The target was a cytochrome c domain-containing protein from Campylobacterales, possibly one domain of a longer chain. The site was a largely helical surface mixing nonpolar and polar side chains, and the binder was a nanobody of 121 residues.

Target sequence: MRTFYATVALTLLTASSMLNAATYKGQKIYIETCKECHGGGQALAASKKQRIWAKMMDNQGEKLAQIHLNSKKADASWPYFNSKTYTKNAKHLEDFLVEYAADSGNVPACN

Starting nanobody: QVQLVESGGGLVQAGGSLRLSCAASGFTSSNAFFRWYRQAPGKEREWVAAISWNRDLTYYADSVKGRFTISRDNAKNTVYLQMNSLKPEDTAVYYCNVEYVDDSGKRLKYWGQGTQVTVSA

Modelled complex:
Amino acid sequence: MRTFYATVALTLLTASSMLNAATYKGQKIYIETCKECHGGGQALAASKKQRIWAKMMDNQGEKLAQIHLNSKKADASWPYFNSKTYTKNAKHLEDFLVEYAADSGNVPACN
Amino acid sequence: QVQLVESGGGLVQAGGSLRLSCAASGFTSSNAFFRWYRQAPGKEREWVAAISWNRDLTYYADSVKGRFTISRDNAKNTVYLQMNSLKPEDTAVYYCNVEYVDDSGKRLKYWGQGTQVTVSA
């Protein structure tokens, strides 16, 4: 949440509330499926630019899935990245990652 | 409910071969991964190989790469482990498991009872 006040906050609050509602599902998915290995989602999202996240999540998140499926260390994640649950949620996860990307202008709320 | 039954274990001389089978019942094929693990007496269970059920992905531990081959027959709901050039250190109980994510997003994992492989010098 940004620290702006009063009149700007009302306009930003309505846009931010709609964006937060749109990205809330992606953040919930991250917490449930990614956080155990990667920690704070907003901090992770801030590690890459919006274009990089968008490219990684193209085609129902195919590249992100391939990165995990090609890693023996990520073996616990393989069933998830091979599932319809992942491909159905990929756009929501992308919305969250892009919202907090390095060039988004948003500051991670928690590390 | 899913059940896994391993078979094909036995006693074999060093340099020999065995083929293990893992027959699944009650299993619905989708995003599953099948894995072979082994556990020698007094040691921790270690994974050996893995195969995807709906993709062409196979994985091997370094200790068995080039000697073991994992494969599947979807029509028979069966996964195989072809073990060639066996060594005494391959002696272990071999376990199959399957892991997948159901339509609700829940992770499910099932284990077989194991089959003994003994490699004599």

Residues were numbered sequentially along each chain, not by an antibody scheme. All structures and outcomes were computed predictions, and none was tested experimentally. Each mutant was built from and compared with the working design, the best so far.

## Mutant 1: position 59

With leucine in place of Tyr59 in CDR2, the model predicted greatly impaired binding. The tyrosine had hydrogen-bonded to the backbone of target Leu69 and rested against target Trp78. The mutant could not be placed reliably, perhaps because leucine has neither the hydroxyl nor the ring's reach.

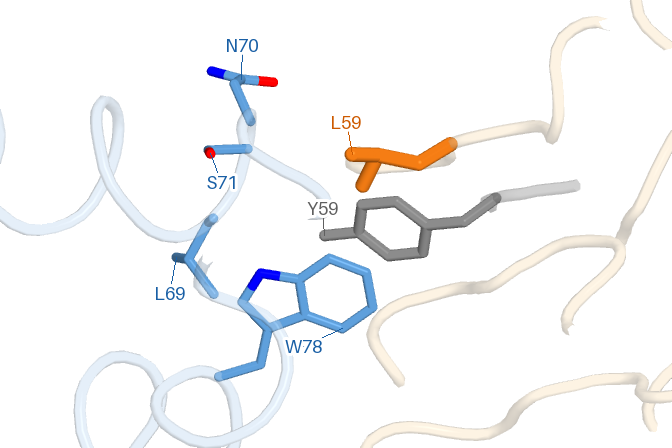
Leucine in place of Tyr59 near target Leu69 and Trp78, with the old side chain gray, the new one orange and target residues blue. Here and below, any dashes link polar atoms that lie close in one sampled model; the text counts only contacts that most of the models share.

## Mutant 2: position 30

The mutant with tyrosine in place of Ser30 in CDR1 was expected to bind about as well as the working design. Serine had only grazed target Asn82, and tyrosine found no lasting partner, suggesting room at this edge. The mutation was not kept.

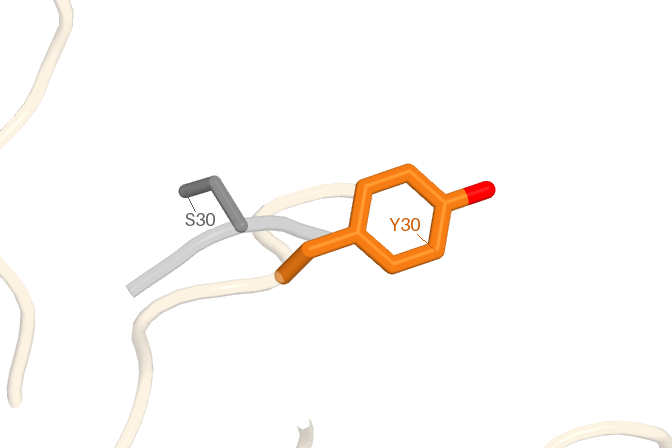
Tyrosine in place of Ser30, with no target residue near enough to draw.

## Mutant 3: positions 55, 57, 59 and 99

Lysine in place of Arg55, valine in place of Leu57, phenylalanine in place of Tyr59 and methionine in place of Glu99 yielded a far looser predicted binder. The original residues had hydrogen-bonded to target Asn82 and Leu69 and packed against Leu69, Trp78 and Pro79. No dependable complex emerged. Although the three CDR2 changes looked conservative, each altered reach or hydrogen bonding; none could be blamed individually.

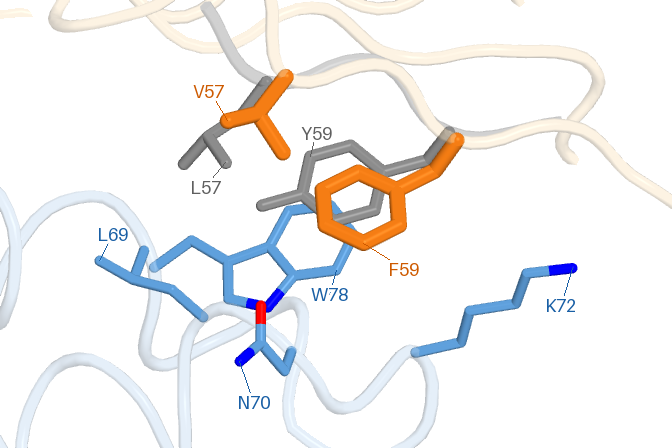
Phenylalanine in place of Tyr59 and valine in place of Leu57, overlaid on the earlier pose near target Leu69, Lys72 and Trp78.

## Mutant 4: position 55

With tyrosine in place of Arg55, predicted affinity decreased sharply. Arginine had hydrogen-bonded to target Asn82, whereas the mutant's position was uncertain. A rigid ring probably could not reproduce the geometry of arginine's flexible chain and multiple donors.

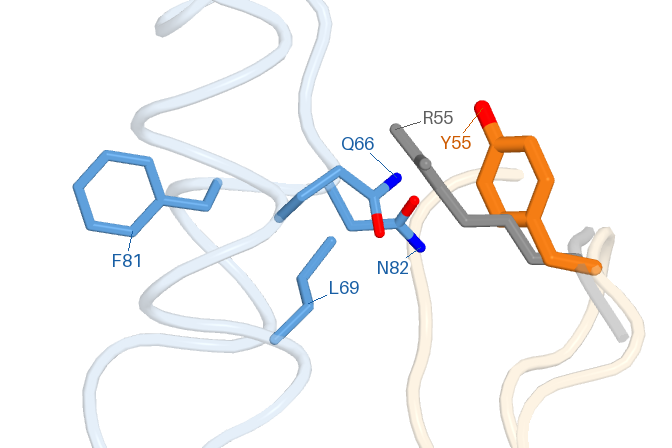
Tyrosine in place of Arg55, overlaid on the earlier pose near target Phe81 and Asn82.

## Mutant 5: positions 50, 59, 100 and 105

The binder received isoleucine in place of Ala50, phenylalanine in place of Tyr59, aspartate in place of Tyr100 and leucine in place of Gly105. Its modelled grip loosened greatly, leaving no trustworthy pose. Binder Ala50, Tyr100 and Gly105 had merely brushed target Trp78, Pro79 and Thr85, respectively. Losing the Tyr59 hydroxyl that could reach the backbone of target Leu69 was a plausible cause, but was not isolated.

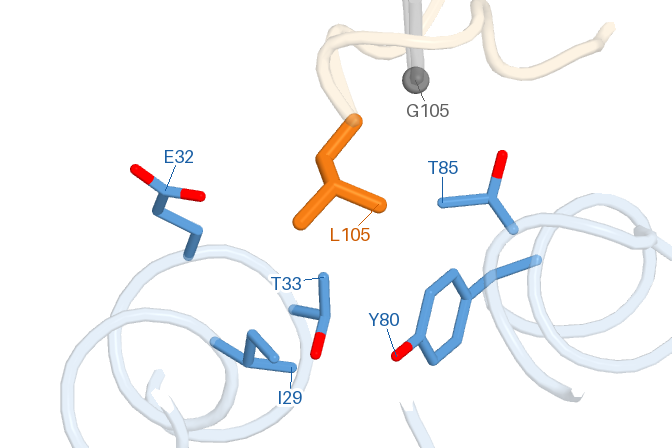
Leucine in place of Gly105 near target Ile29, Glu32 and Thr85.

## Mutant 6: position 99

Once threonine was introduced in place of Glu99 in CDR3, the predicted interaction persisted essentially unaltered. The shorter side chain scarcely reached target Pro79, against which glutamate had packed. Binder Arg35 gained a salt bridge to target Asp75, while binder Asn31 and Arg107 lost hydrogen bonds to target Asn82 and Ala76. These changes may have cancelled out, and Glu99 stayed.

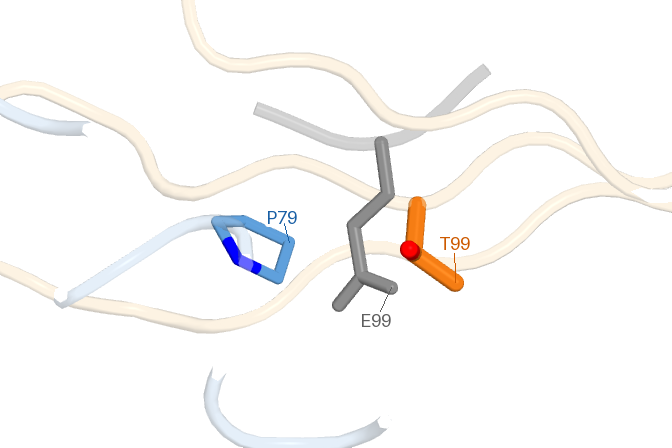
Threonine in place of Glu99 beside target Pro79.

## Mutant 7: positions 31, 54, 55 and 101

For glutamine in place of Asn31, threonine in place of Asn54, serine in place of Arg55 and leucine in place of Val101, the model predicted severely impaired binding. The first three had all hydrogen-bonded to target Asn82, and the valine had lain against target Pro79, Tyr80 and Ser83. The complex was unresolved, possibly because several partners of Asn82 changed together.

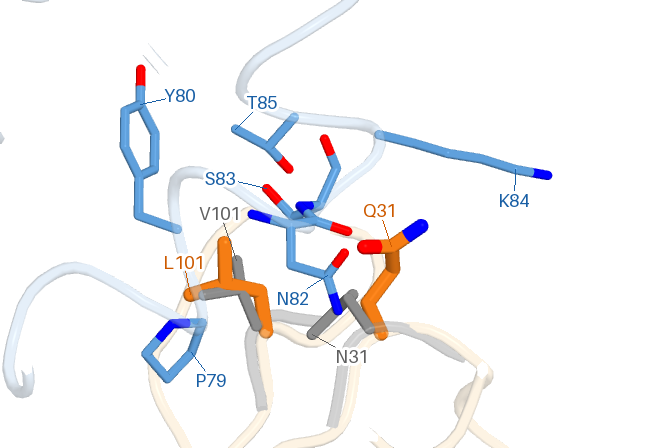
Leucine in place of Val101 and glutamine in place of Asn31, overlaid on the earlier pose near target Pro79, Tyr80, Asn82 and Ser83.

## Mutant 8: position 33

The mutant with tyrosine in place of Phe33 in CDR1 was expected to bind far less avidly. Phenylalanine had nestled among target Leu69, Trp78, Pro79 and Asn82. One added hydroxyl left the pose in doubt, suggesting that this largely nonpolar spot could not accommodate extra length or polarity.

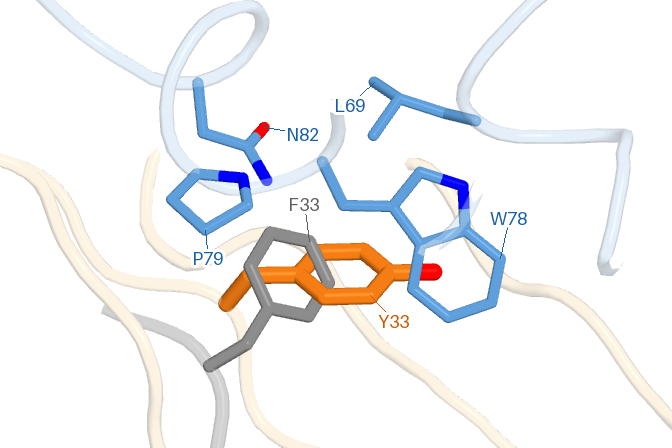
Tyrosine in place of Phe33 among target Leu69, Trp78, Pro79 and Asn82.

## Mutant 9: position 55

Alanine in place of Arg55 yielded a much looser predicted binder, without a settled orientation. A methyl group cannot supply arginine's hydrogen bond to target Asn82. Since both small alanine and bulky tyrosine fared poorly, arginine's own reach and donors seemed to matter.

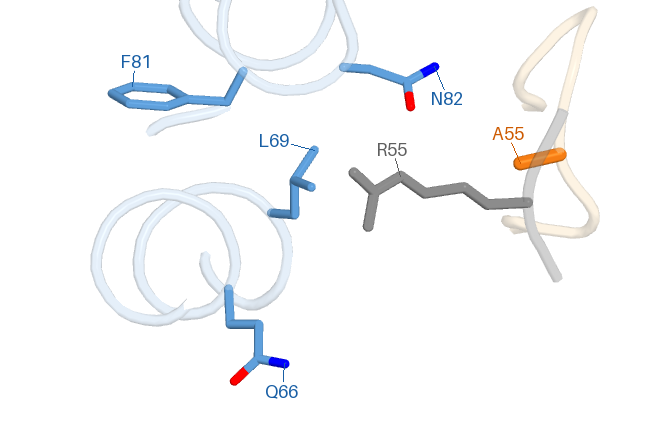
Alanine in place of Arg55 near target Phe81 and Asn82.

## Mutant 10: positions 31, 57, 103 and 105

With isoleucine in place of Asn31, serine in place of Leu57, serine in place of Asp103 and arginine in place of Gly105, computed affinity decreased steeply. Binder Asn31 had engaged target Asn82 and Ser83, Leu57 had covered target Leu69, and the two CDR3 residues had skimmed target Thr85. No reliable pose remained. Lost nonpolar packing at position 57 was one possible contributor.

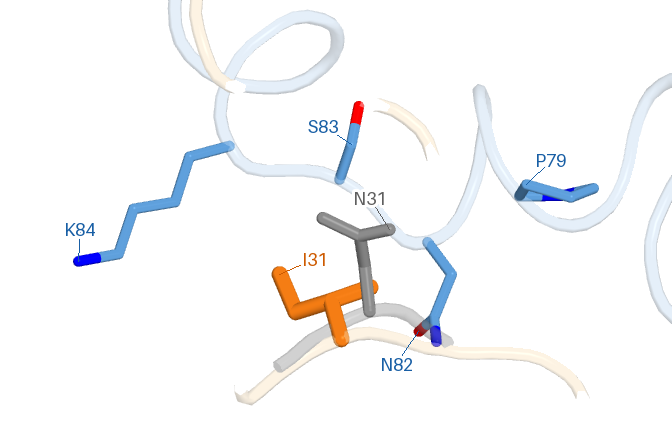
Isoleucine in place of Asn31, overlaid on the earlier pose near target Asn82, Ser83 and Lys84.

## Mutant 11: positions 32, 33, 57 and 101

The binder was given glycine in place of Ala32, leucine in place of Phe33, isoleucine in place of Leu57 and isoleucine in place of Val101. Its predicted grip loosened drastically. Alanine had hardly met target Asn82, but the others had packed across target Leu69, Trp78, Pro79 and Tyr80. The mutant could not be positioned with confidence, so preserving nonpolar character was apparently insufficient; shape or loop flexibility may have mattered.

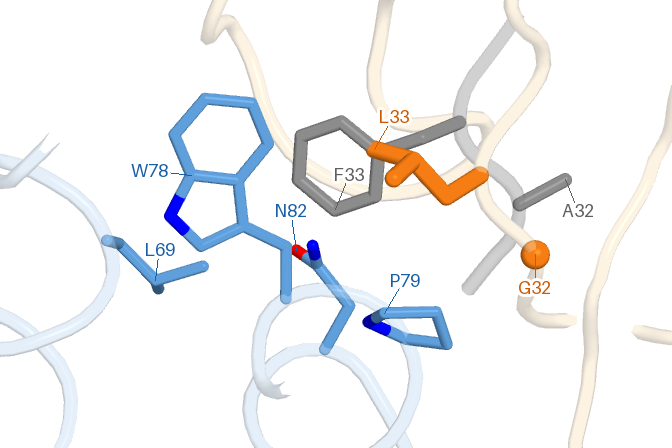
Leucine in place of Phe33 and glycine in place of Ala32 near target Leu69, Trp78, Pro79 and Asn82.

## Mutant 12: positions 33, 55, 101 and 103

Once histidines stood in place of Phe33, Arg55 and Asp103, with tryptophan in place of Val101, the modelled interaction weakened greatly and its geometry became unclear. The set put a polar ring where phenylalanine had met target Leu69 and Trp78, shortened a partner of target Asn82, and added bulk beside target Pro79 and Tyr80. Any of these could have hurt.

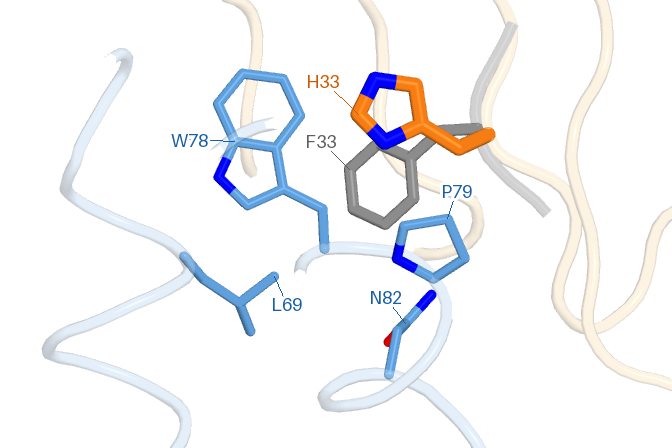
Histidine in place of Phe33, overlaid on the earlier pose near target Leu69, Trp78, Pro79 and Asn82.

## Mutant 13: positions 55, 59, 101 and 103

For valine in place of Arg55, alanine in place of Tyr59, isoleucine in place of Val101 and lysine in place of Asp103, the model predicted heavily impaired binding and gave no credible arrangement. The side chains that had bonded to target Asn82 and Leu69 were both gone, which could have been enough. The CDR3 changes, near target Tyr80 and Thr85, could not be judged separately.

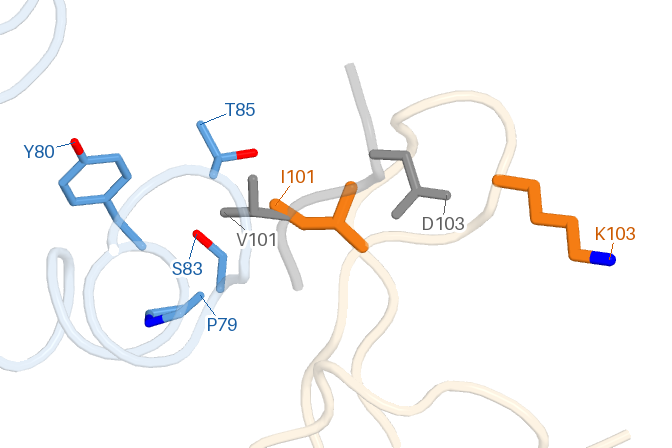
Isoleucine in place of Val101 and lysine in place of Asp103 near target Pro79, Tyr80, Ser83 and Thr85.

## Mutant 14: position 100

The mutant with tryptophan in place of Tyr100 in CDR3 was predicted to bind more avidly, and became the working design. Both rings only grazed target Pro79, so direct contact did not explain the gain. Elsewhere, the backbones of binder Asp102 and Gly105 gained hydrogen bonds to target Thr85, binder Ala50 packed against target Trp78, and binder Asn31 stopped packing against target Ser83. The larger ring may have repositioned CDR3.

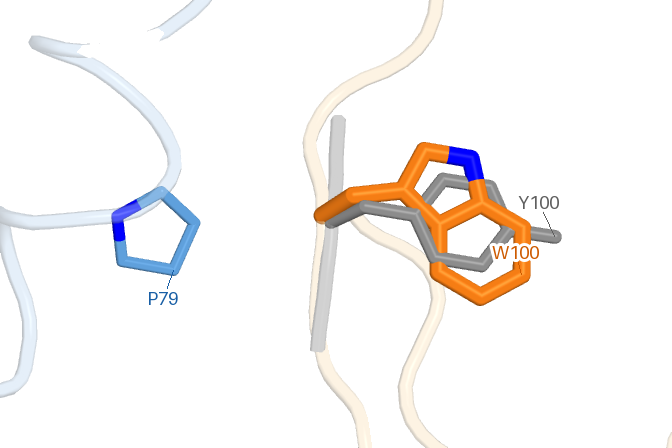
Tryptophan in place of Tyr100 near target Pro79.

## Mutant 15: positions 31, 33, 35 and 105

Aspartate in place of Asn31, isoleucine in place of Phe33, tryptophan in place of Arg35 and leucine in place of Gly105 yielded a tighter predicted binder. All four were carried forward alongside Trp100.

In CDR1, Asp31 kept its backbone hydrogen bond to target Asn82, packed against target Ser83 and Lys84, and bonded to the latter's backbone. Binder Ile33 retained target Pro79 and Asn82 but gave up Leu69 and Trp78. Binder Trp35 exchanged arginine's bond to the target Asp75 backbone for packing across Asp75, Trp78 and Pro79, perhaps compensating for its smaller neighbour. In CDR3, Leu105 traded a backbone bond to target Thr85 for packing against target Ile29 and Glu32.

Binder Ser30 also gained a hydrogen bond to target Lys84, and framework Trp47 shifted from target Lys72 to Asp75 and Trp78. Binder Ala50 and Val101 lost packing against target Trp78 and Pro79, respectively. The gain could be credited only to the set.

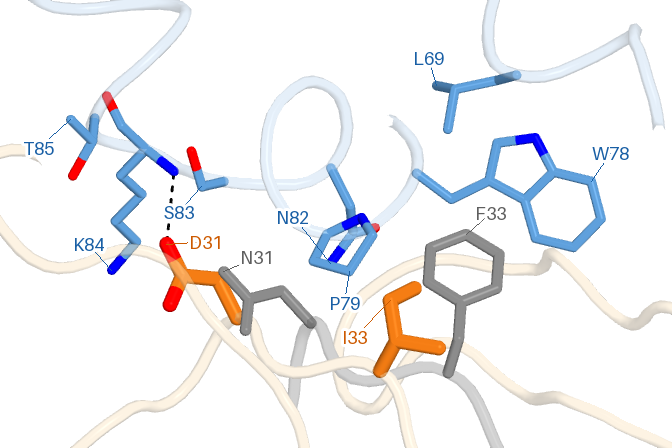
Aspartate in place of Asn31 and isoleucine in place of Phe33 near target Trp78, Pro79, Asn82, Ser83 and Lys84.

## Mutant 16: positions 54, 55, 103 and 107

With aspartate in place of Asn54, methionine in place of Arg55, tryptophan in place of Asp103 and histidine in place of Arg107, expected affinity decreased sharply. The first two had bonded to target Asn82, Asp103 had by then formed a salt bridge with target Lys88, and Arg107 had bonded to the backbone of target Ala76. Disturbing so many polar links plausibly explained why no firm pose was found.

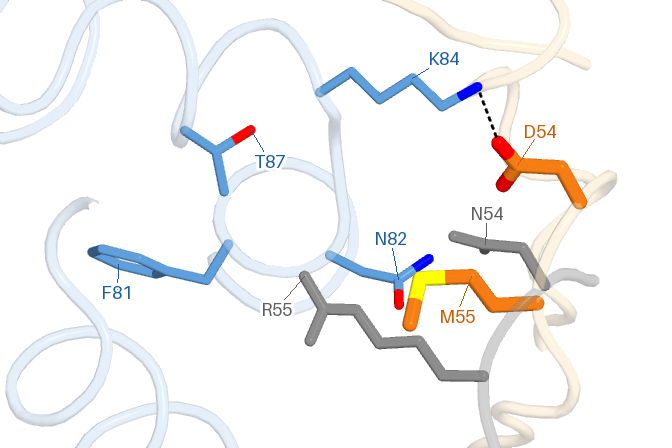
Methionine in place of Arg55 and aspartate in place of Asn54, overlaid near target Phe81, Asn82 and Lys84.

## Mutant 17: position 54

The binder was altered only by aspartate in place of Asn54 in CDR2, and its predicted grip loosened. Asparagine had hydrogen-bonded to target Asn82, whereas aspartate held no steady contact. Binder Ser52 also lost its bond to Asn82, although Trp47 gained packing against target Asp75. Aspartate matches asparagine's size but lacks its side-chain donor, which this network probably needed.

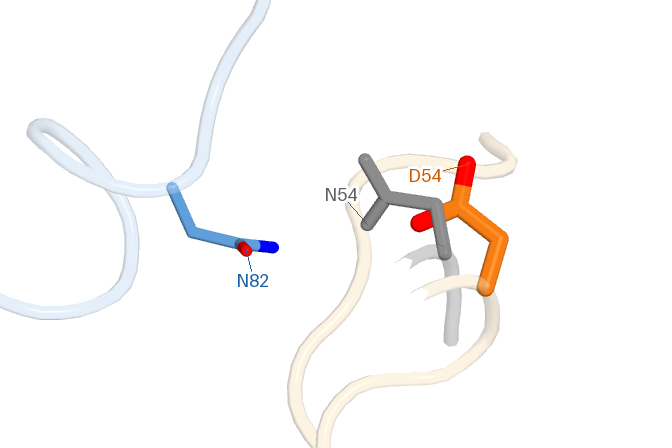
Aspartate in place of Asn54 near target Asn82.

## Mutant 18: position 35

Once valine was introduced in place of Trp35, the computed interaction weakened greatly. Tryptophan had spanned target Asp75, Trp78 and Pro79, while valine made no persistent contact. Binder Ile33 lost target Pro79, and binder Trp47 and Tyr60 lost hydrogen bonds to target Asp75 and Lys72. New contacts from binder Trp47, Val101 and Asp103 did not compensate. The large ring appeared both to fill space and to steady its neighbours.

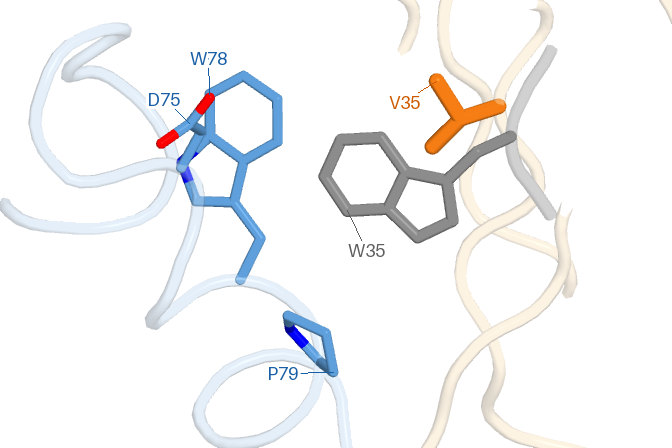
Valine in place of Trp35 near target Asp75, Trp78 and Pro79.

## Mutant 19: positions 30, 55, 59 and 105

For proline in place of Ser30, aspartates in place of Arg55 and Tyr59, and arginine in place of Leu105, the model predicted profoundly impaired binding, with no convincing complex. The replaced side chains had supplied hydrogen bonds to target Lys84, Asn82 and Leu69, plus packing against target Trp78, Ile29 and Glu32. Short acids seemed poor stand-ins at positions 55 and 59, though the causes could not be separated.

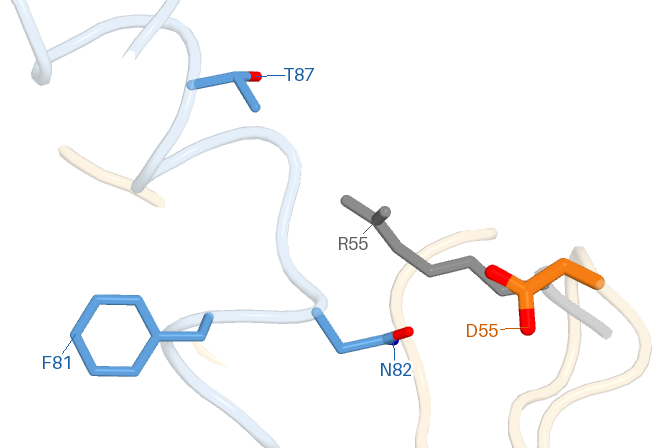
Aspartate in place of Arg55, overlaid on the earlier pose near target Phe81, Asn82 and Thr87.

## The design and its target

Mutant 15 was the best overall, carrying Asp31, Ile33, Trp35, Trp100 and Leu105. It was predicted to bind far better than the starting nanobody, with a confidently modelled interface.

Final nanobody: QVQLVESGGGLVQAGGSLRLSCAASGFTSSDAIFWWYRQAPGKEREWVAAISWNRDLTYYADSVKGRFTISRDNAKNTVYLQMNSLKPEDTAVYYCNVEWVDDSLKRLKYWGQGTQVTVSA

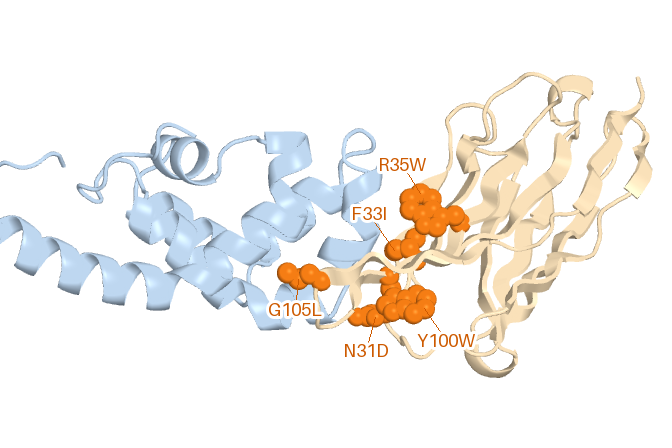
The final complex, with the target pale blue, the binder pale orange and side chains differing from the start as orange spheres.

The predictions favored hydrogen-bonding partners around target Asn82: binder Ser52, Asn54, Arg55 and the backbone of residue 31. Across target Leu69, Trp78 and Pro79, they favored fitted packing from binder Leu57, Tyr59, Ile33 and a large ring at position 35, with Tyr59 also bonding to the target backbone. In CDR3, tryptophan at position 100 seemed to help indirectly, while Val101 met target Tyr80 and Leu105 met target Ile29, though neither was tested alone. Binder Asp62 and Asp103 supplied acids for target Lys72 and Lys88.

The predictions argued against replacing binder Arg55 or Tyr59, and against aspartate at 54, tyrosine at 33 or a small side chain at 35. Positions 30 and 99 each tolerated a substitution in the starting design, without predicted benefit.